Interviewer: How does a small protein grip a site where greasy helical side chains lie among positively charged ones? The target is a ribbon-helix-helix domain-containing protein from Alphaproteobacteria, and the minibinder has 63 residues.

Target: MGSFLEDEIKSTLISRNVTVMGRRTSIRLEPDMWKALKEIASREQCTIHDICTLVKMRKKETTSLTAAIRVFMMLYFRAATTEEGHRRASHGSFSVMAKRARLTEEDAAYFSCIKPMPSNNDVSQILRRGNAMGGMRQVNSLSA

Starting binder: SLSEEDRAYLREFEEAAAALRDFSGDSEILERFRREFLRRFRKNGAKGADSPYEILFQVLQSQ

Predicted starting complex, target first:
């Protein structure tokens, strides 16, 4: 029964397919990480596929996608651990999060048709000053 | 003298550090992560150690 413990360790990693820019990609994460990823998607009003696509666009080619997703989630929750913290970080809108990522024009265009800018709340968002933005706020553009 | 377990652990650390560099832009947090990881690794090695992601999480909370 030594393999029983190894089986439990293996069963804590769940492999799921996510779609990244139209391509299916398999990633393996612990159940709590999947729950966190779903929580972020729910809060940002997008899908886990949108988040994984954004992360793929921002990571360097040599960085593992799974590692990038894990670190992104840590930085997201590091920026906001309470409901007030989420508001200070300007969480809750994928279009705002994607803008903070400072994508290339081509990559940003991928998202521009999905979530238009909120018109009536622009002043409120500016006044909240998302200075404690999620981890994507400080990611530099990928220049080649 | 590095075991296979040690080498895998170090590779996982380098992956986490690369990801942090890509997304944070904060060289101080990256340096704190590297410093704390190496401190624990030199003391205890890989066996029974927290994963590099658990260490990163703890470093992020201590700011």
């Amino acid at each position: 029964m030594g393999s029983f413990l190894e089986d439990e360790i293996k069963s804590t990693l769940i492999s799921r397919n996510v779609t990244v820019m139209g391509r299916r990609t398999s990633i393996r994460l612990e159940p709590d990480m999947w729950k966190a990823l779903k929580e972020i998607a729910s809060r940002e009003q997008c899908t886990i596929h949108d988040i994984c696509t954004l992360v793929k666009m921002r990571k360097k080619e040599t960085t593992s996608l799974t590692a990038a997703i894990r670190v992104f989630m840590m930085l997201y929750f590091r920026a906001a651990t309470t409901e007030e913290g989420h508001r200070r970080a300007s969480h809750g809108s994928f279009s705002v999060m994607a803008k903070r990522a400072r994508l290339t024009e081509e990559d940003a265009a991928y998202f521009s048709c999905i979530k238009p800018m909120p018109s009536n709340n622009d002043v409120s968002q500016i006044l909240r000053r998302g200075n404690a933005m999620g981890g994507m706020r400080q990611v530099n553009s990928l220049s080649a | 003298s590095l075991s296979e377990e040690d080498r895998a652990y170090l590779r996982e650390f380098e992956e986490a550090a690369a990801a942090l560099r890509d997304f944070s832009g904060d060289s101080e947090i990256l340096e704190r992560f590297r410093r704390e990881f190496l401190r624990r690794f030199r003391k205890n090695g890989a066996k029974g150690a927290d994963s590099p992601y658990e260490i990163l999480f703890q470093v992020l909370q201590s700011q």

Designer: It has to cover the nonpolar surface while accommodating the charges. None of these binders has been made or assayed, so all structures and outcomes are predictions. The starting design is our baseline until another beats it.

Interviewer: Is the binder improved by glutamate in place of Asp26 and proline in place of Asp50? Neither loop residue has a steady target contact.

Designer: It appears so in the prediction, and both enter the baseline. Glu26 forms a salt bridge with the target's Arg78, plausibly because it reaches farther than aspartate. Pro50 makes no steady contact, but the pair must share the credit.

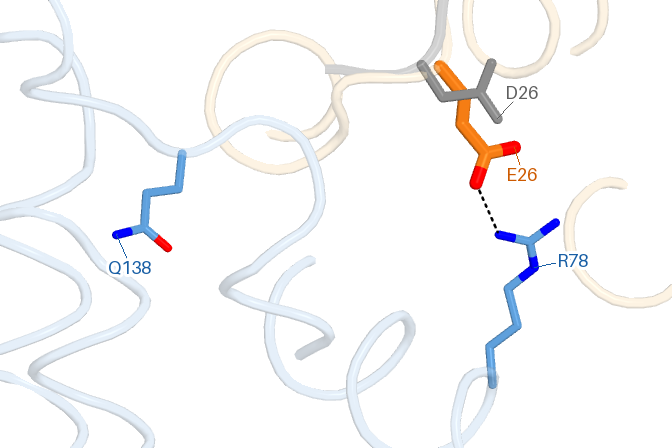
Glutamate in place of Asp26 near the target's Arg78 and Gln138, with the old side chain gray, the new orange and target residues blue. Here and below, any dashes link polar atoms that lie close in one sampled model; a bond that most other predictions lack is treated as absent in the text.

Interviewer: Briefly, what about tyrosine in place of Leu20, which rests against the target's Val71 and Leu75?

Designer: It impairs predicted binding, so leucine stays. No reliable pose emerges. A rigid ring with a hydroxyl may fit this greasy patch poorly.

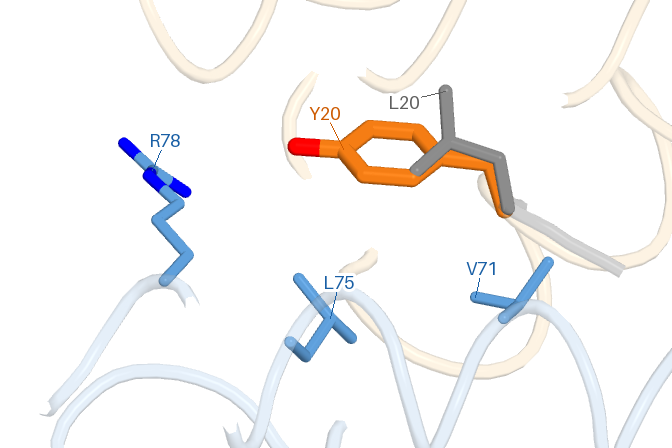
Tyrosine in place of Leu20, with the target's Val71, Leu75 and Arg78.

Interviewer: Take valine in place of Ala19 and leucine in place of Asp22. Ala19 touches the target's Ala67 and Val71. Asp22 lies against its Lys59 and Lys60, hydrogen-bonding to Thr63, the Lys60 backbone and, through its own backbone, Arg58. Is the target held less tightly?

Designer: Yes, far less tightly in the prediction, and the placement becomes uncertain. Valine may crowd a close fit, and leucine's side chain cannot hydrogen-bond. Either could be responsible, and neither is kept.

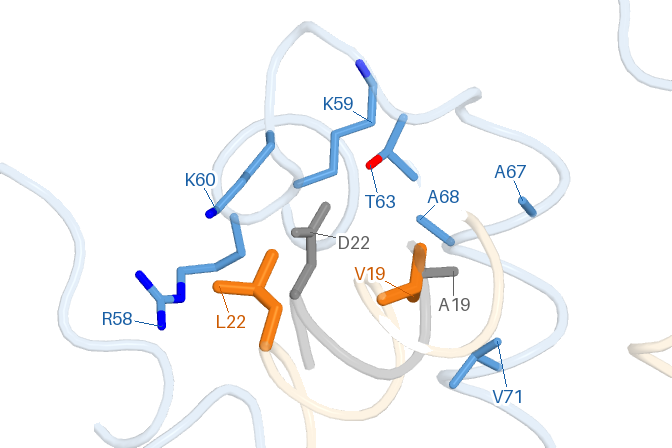
Valine in place of Ala19 and leucine in place of Asp22, with the target's Arg58, Lys59, Lys60, Thr63, Ala67, Ala68 and Val71.

Interviewer: How would the binder fare with tryptophan in place of Glu26, partner of the target's Arg78, and isoleucine in place of Leu56, which meets its Met74?

Designer: Likely far worse than the baseline, which stands. The model finds no convincing pose. Tryptophan cannot form the salt bridge, and isoleucine branches closer to the helix backbone, but their effects cannot be separated.

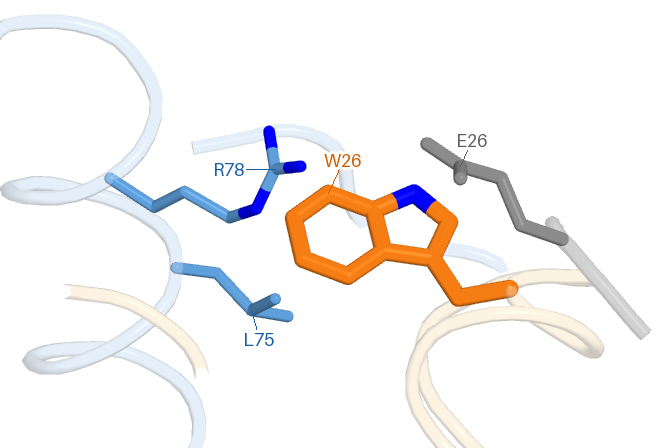
Tryptophan in place of Glu26, with the target's Leu75 and Arg78.

Interviewer: Would glutamate in place of Arg21, which has no lasting target contact, improve the design?

Designer: Yes, a predicted improvement, and we carry it forward. Glu21 finds no partner either, and the binder's Leu60 loses its backbone hydrogen bond to the target's Arg78. Contacts don't explain the gain, though a more negative binder might suit this basic site.

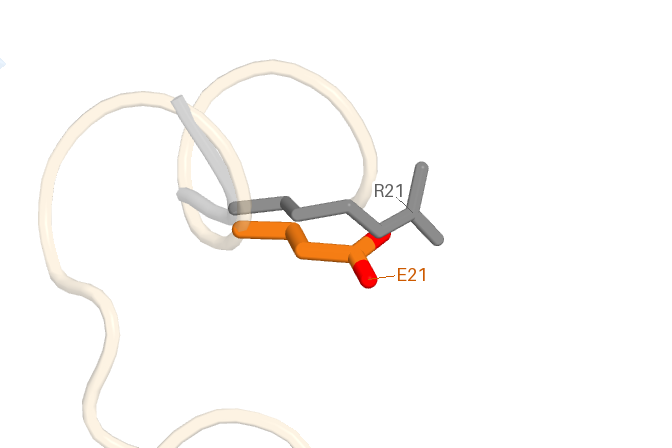
Glutamate in place of Arg21, with no target residue close enough to draw.

Interviewer: Does the binder attach better with histidine in place of Phe57, which grazes the target's Met74?

Designer: No, it is predicted to attach about as before, so phenylalanine stays. Histidine has no steady contact, suggesting that the original touch contributes little.

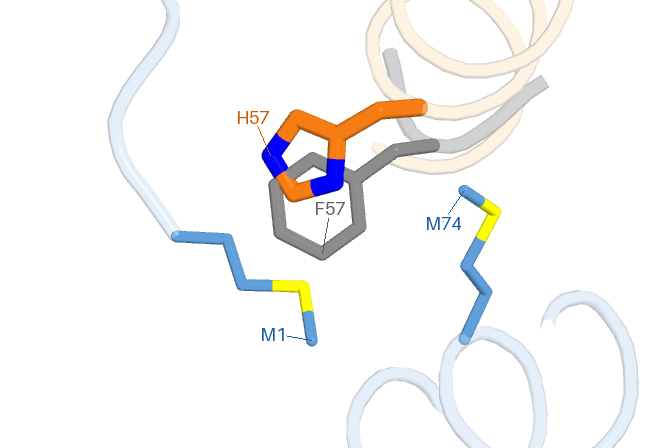
Histidine in place of Phe57, with the target's Met1 and Met74.

Interviewer: Is the binder improved by phenylalanine in place of Ser24, which sits against the target's Leu75?

Designer: It appears not. Predicted binding worsens greatly, and serine stays. With no dependable pose, I can only infer that the ring is too large, however well it matches leucine chemically.

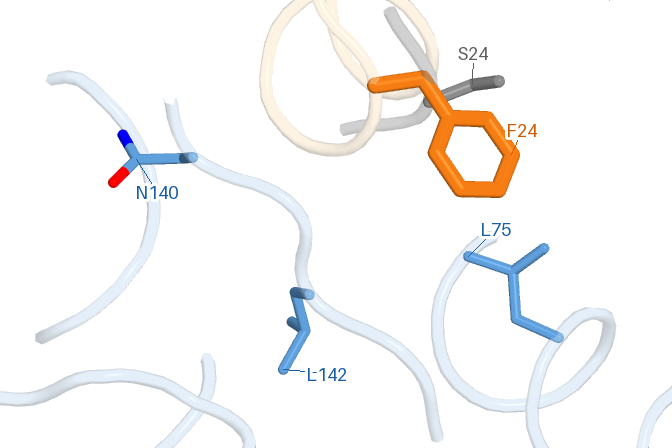
Phenylalanine in place of Ser24, with the target's Leu75, Asn140 and Leu142.

Interviewer: What does serine in place of Ala49, a loop residue without steady target contact, do to binding?

Designer: It improves predicted binding and joins the baseline. Serine also stays clear of the target, so the contacts offer no explanation.

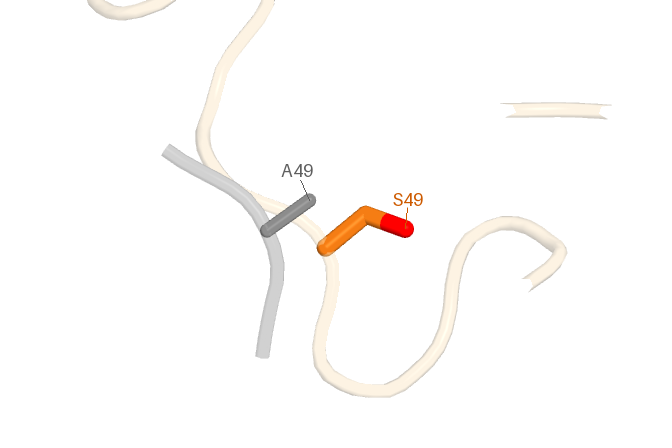
Serine in place of Ala49, with no target residue within drawing range.

Interviewer: Will the target be bound less tightly with serine in place of Ala16, which just brushes its Val71?

Designer: Yes, much less tightly by prediction, so alanine stays. The pose becomes unreliable. Serine may weaken the binder's first helix or bury a hydroxyl without a partner.

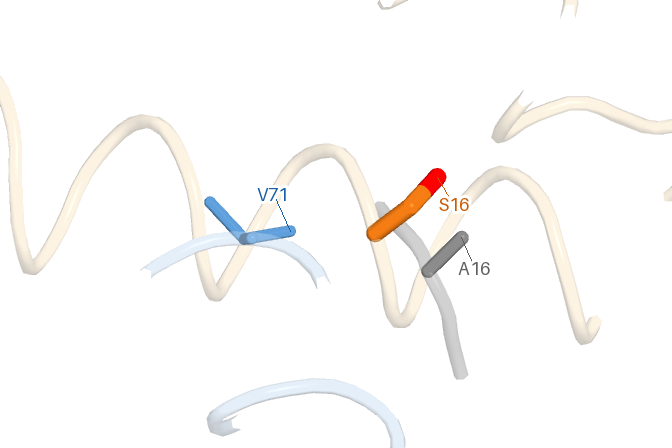
Serine in place of Ala16, with the target's Val71.

Interviewer: How would glutamate in place of Arg42 fare? That second-helix arginine makes no steady target contact.

Designer: Likely far worse than the baseline, so it is dropped. Glu42 makes no steady contact either, while the binder's Asp22 loses a salt bridge with the target's Arg58. The cause is unclear, but adding negative charge is evidently no general recipe.

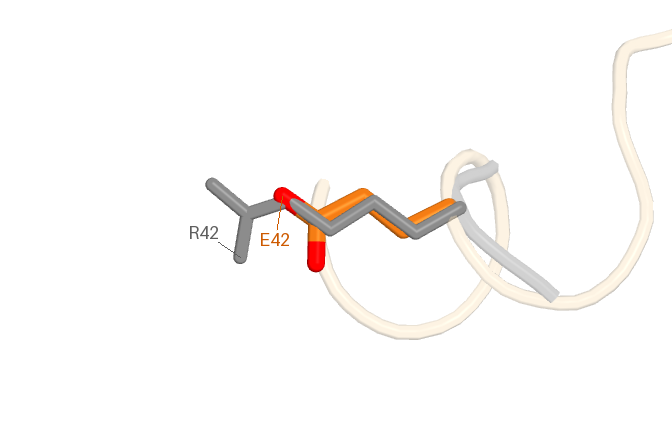
Glutamate in place of Arg42, with no target residue near enough to show.

Interviewer: Would leucine in place of both Phe23 and Ile29 be a step forward? Phe23 contacts the target's Val55, Arg58, Lys59, Ala68 and Leu142, while Ile29 has no steady partner.

Designer: Yes, a predicted improvement, and both enter the baseline. The pose shifts. Leu23 nestles against the target's Arg58, Ala68, Val71 and Phe72, and its backbone hydrogen-bonds to Arg58. Leu29 skims the target's Leu75 and Arg78. Leu23 may seat better in the nonpolar patch, though neither substitution is isolated. The binder's Asp22 loses its Arg58 salt bridge here too, so that bridge seems dispensable.

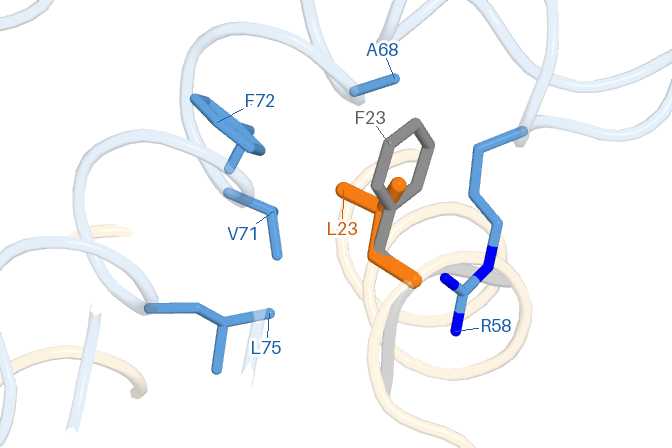
Leucine in place of Phe23, the old binder overlaid on the new pose, with the target's Arg58, Ala68, Val71, Phe72 and Leu75.

Interviewer: Does the binder attach better with tryptophan in place of Leu29, given that light touch on the target's Leu75 and Arg78?

Designer: No, it is predicted to attach far less well, and leucine stays. No trustworthy pose appears. This edge may accommodate isoleucine or leucine but lack room for an indole.

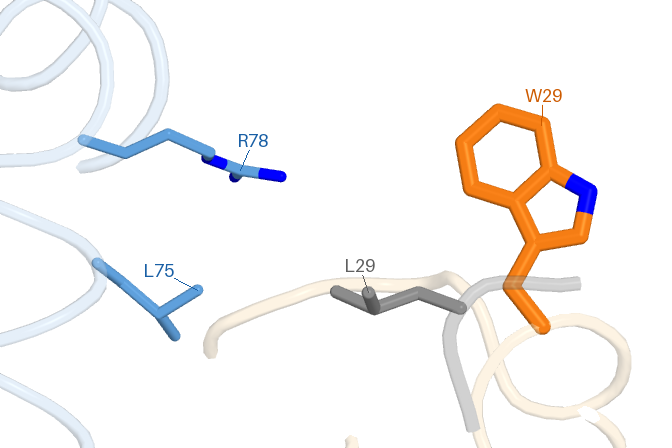
Tryptophan in place of Leu29, overlaid on the earlier pose, with the target's Leu75 and Arg78.

Interviewer: Is the binder improved by threonine in place of Glu15, which lightly touches the target's Ser64 and Ala67?

Designer: It appears not. Predicted binding hardly changes, so glutamate stays. Threonine keeps those faint contacts, suggesting a tolerant rim position. The pose shifts, and the binder's Asp22 regains its salt bridge with the target's Arg58 without evident benefit.

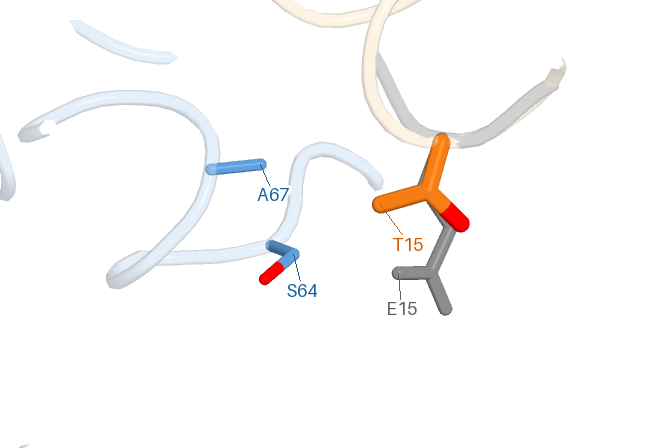
Threonine in place of Glu15, the old binder overlaid on the new pose, with the target's Ser64 and Ala67.

Interviewer: And serine in place of Gln58, a third-helix binder residue with no steady target contact?

Designer: Essentially no predicted effect, so the baseline stands. Serine has no partner either, which probably explains the indifference.

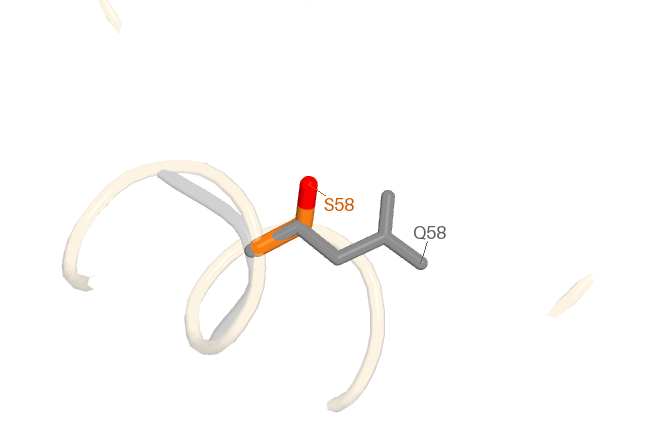
Serine in place of Gln58, the old binder overlaid on the new pose, with no target residue close enough to draw.

Interviewer: Will the target be bound less tightly with proline in place of Ser24, the neighbor of its Leu75?

Designer: Yes, far less tightly in the prediction, so serine remains. The pose shifts, leaving proline just grazing the target's Ser141. The binder's Glu26 now meets the target's Leu75, but Leu23 loses the target's Ala68, Val71 and Phe72. Proline may distort the helix. Together with the phenylalanine result, this suggests a need for both small size and an ordinary backbone.

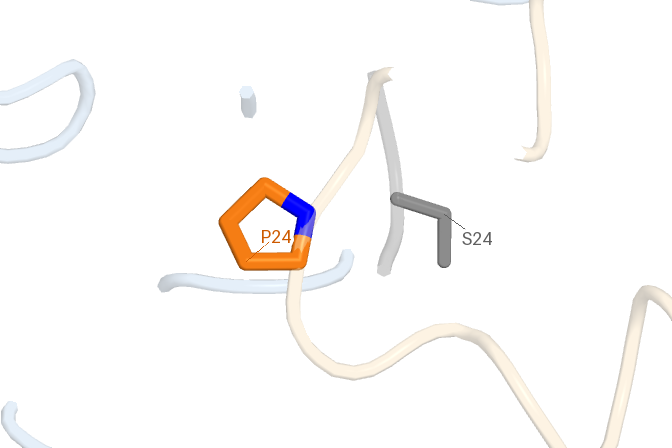
Proline in place of Ser24, the old binder overlaid on the new pose, with no target residue in drawing range.

Interviewer: How would tyrosine in place of Asp22 fare? The aspartate lies along the target's Lys59 and Lys60, hydrogen-bonding to Thr63 and the Lys60 backbone.

Designer: Likely far worse than the baseline, and no credible pose results. A compact carboxylate seems to suit this lysine-bearing loop, which also fits the earlier design containing Leu22. Aspartate stays.

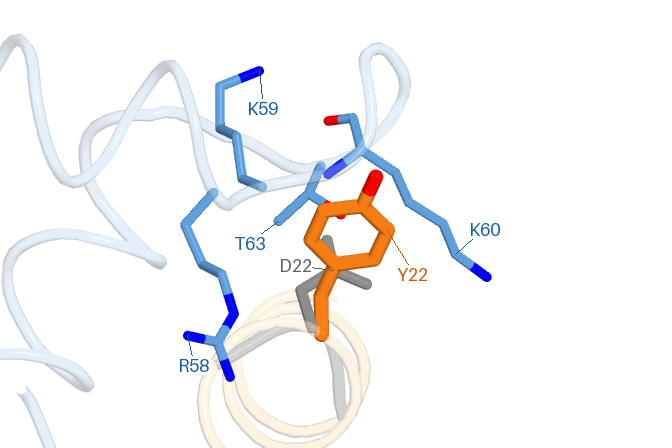
Tyrosine in place of Asp22, overlaid on the earlier pose, with the target's Arg58, Lys59, Lys60 and Thr63.

Interviewer: Which design is best overall?

Designer: The one carrying Glu21, Leu23, Glu26, Leu29, Ser49 and Pro50. It is predicted to bind far better than the start, with a confidently modelled interface.

Final binder: SLSEEDRAYLREFEEAAAALEDLSGESELLERFRREFLRRFRKNGAKGSPSPYEILFQVLQSQ

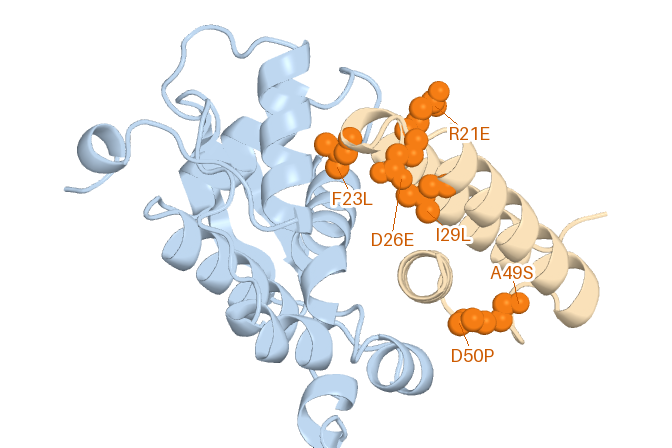
The final complex, with the target pale blue, the binder pale orange and side chains that differ from the start as orange spheres.

Interviewer: What does this target want from a binder?

Designer: The predictions favor a closely fitted nonpolar center flanked by carboxylates. The binder's Ala19, Leu20 and Leu23 cover the target's patch of Ala67, Ala68, Val71, Phe72 and Leu75, with small residues at binder positions 16 and 24. From the third helix, Tyr53, Leu56 and Leu60 gather around the target's Met74, although none is varied alone. On one flank, the binder's Asp22 hydrogen-bonds to the target's loop at Lys60 and Thr63. On the other, its Glu26 pairs with the target's Arg78.

They disfavor aromatic rings at binder positions 20, 22, 24 and 29, proline at 24, serine at 16 and glutamate at 42. Binder positions 15, 57 and 58 tolerate the substitutions tried, but positions 21, 42 and 49 show that residues without steady contacts can still alter predicted binding.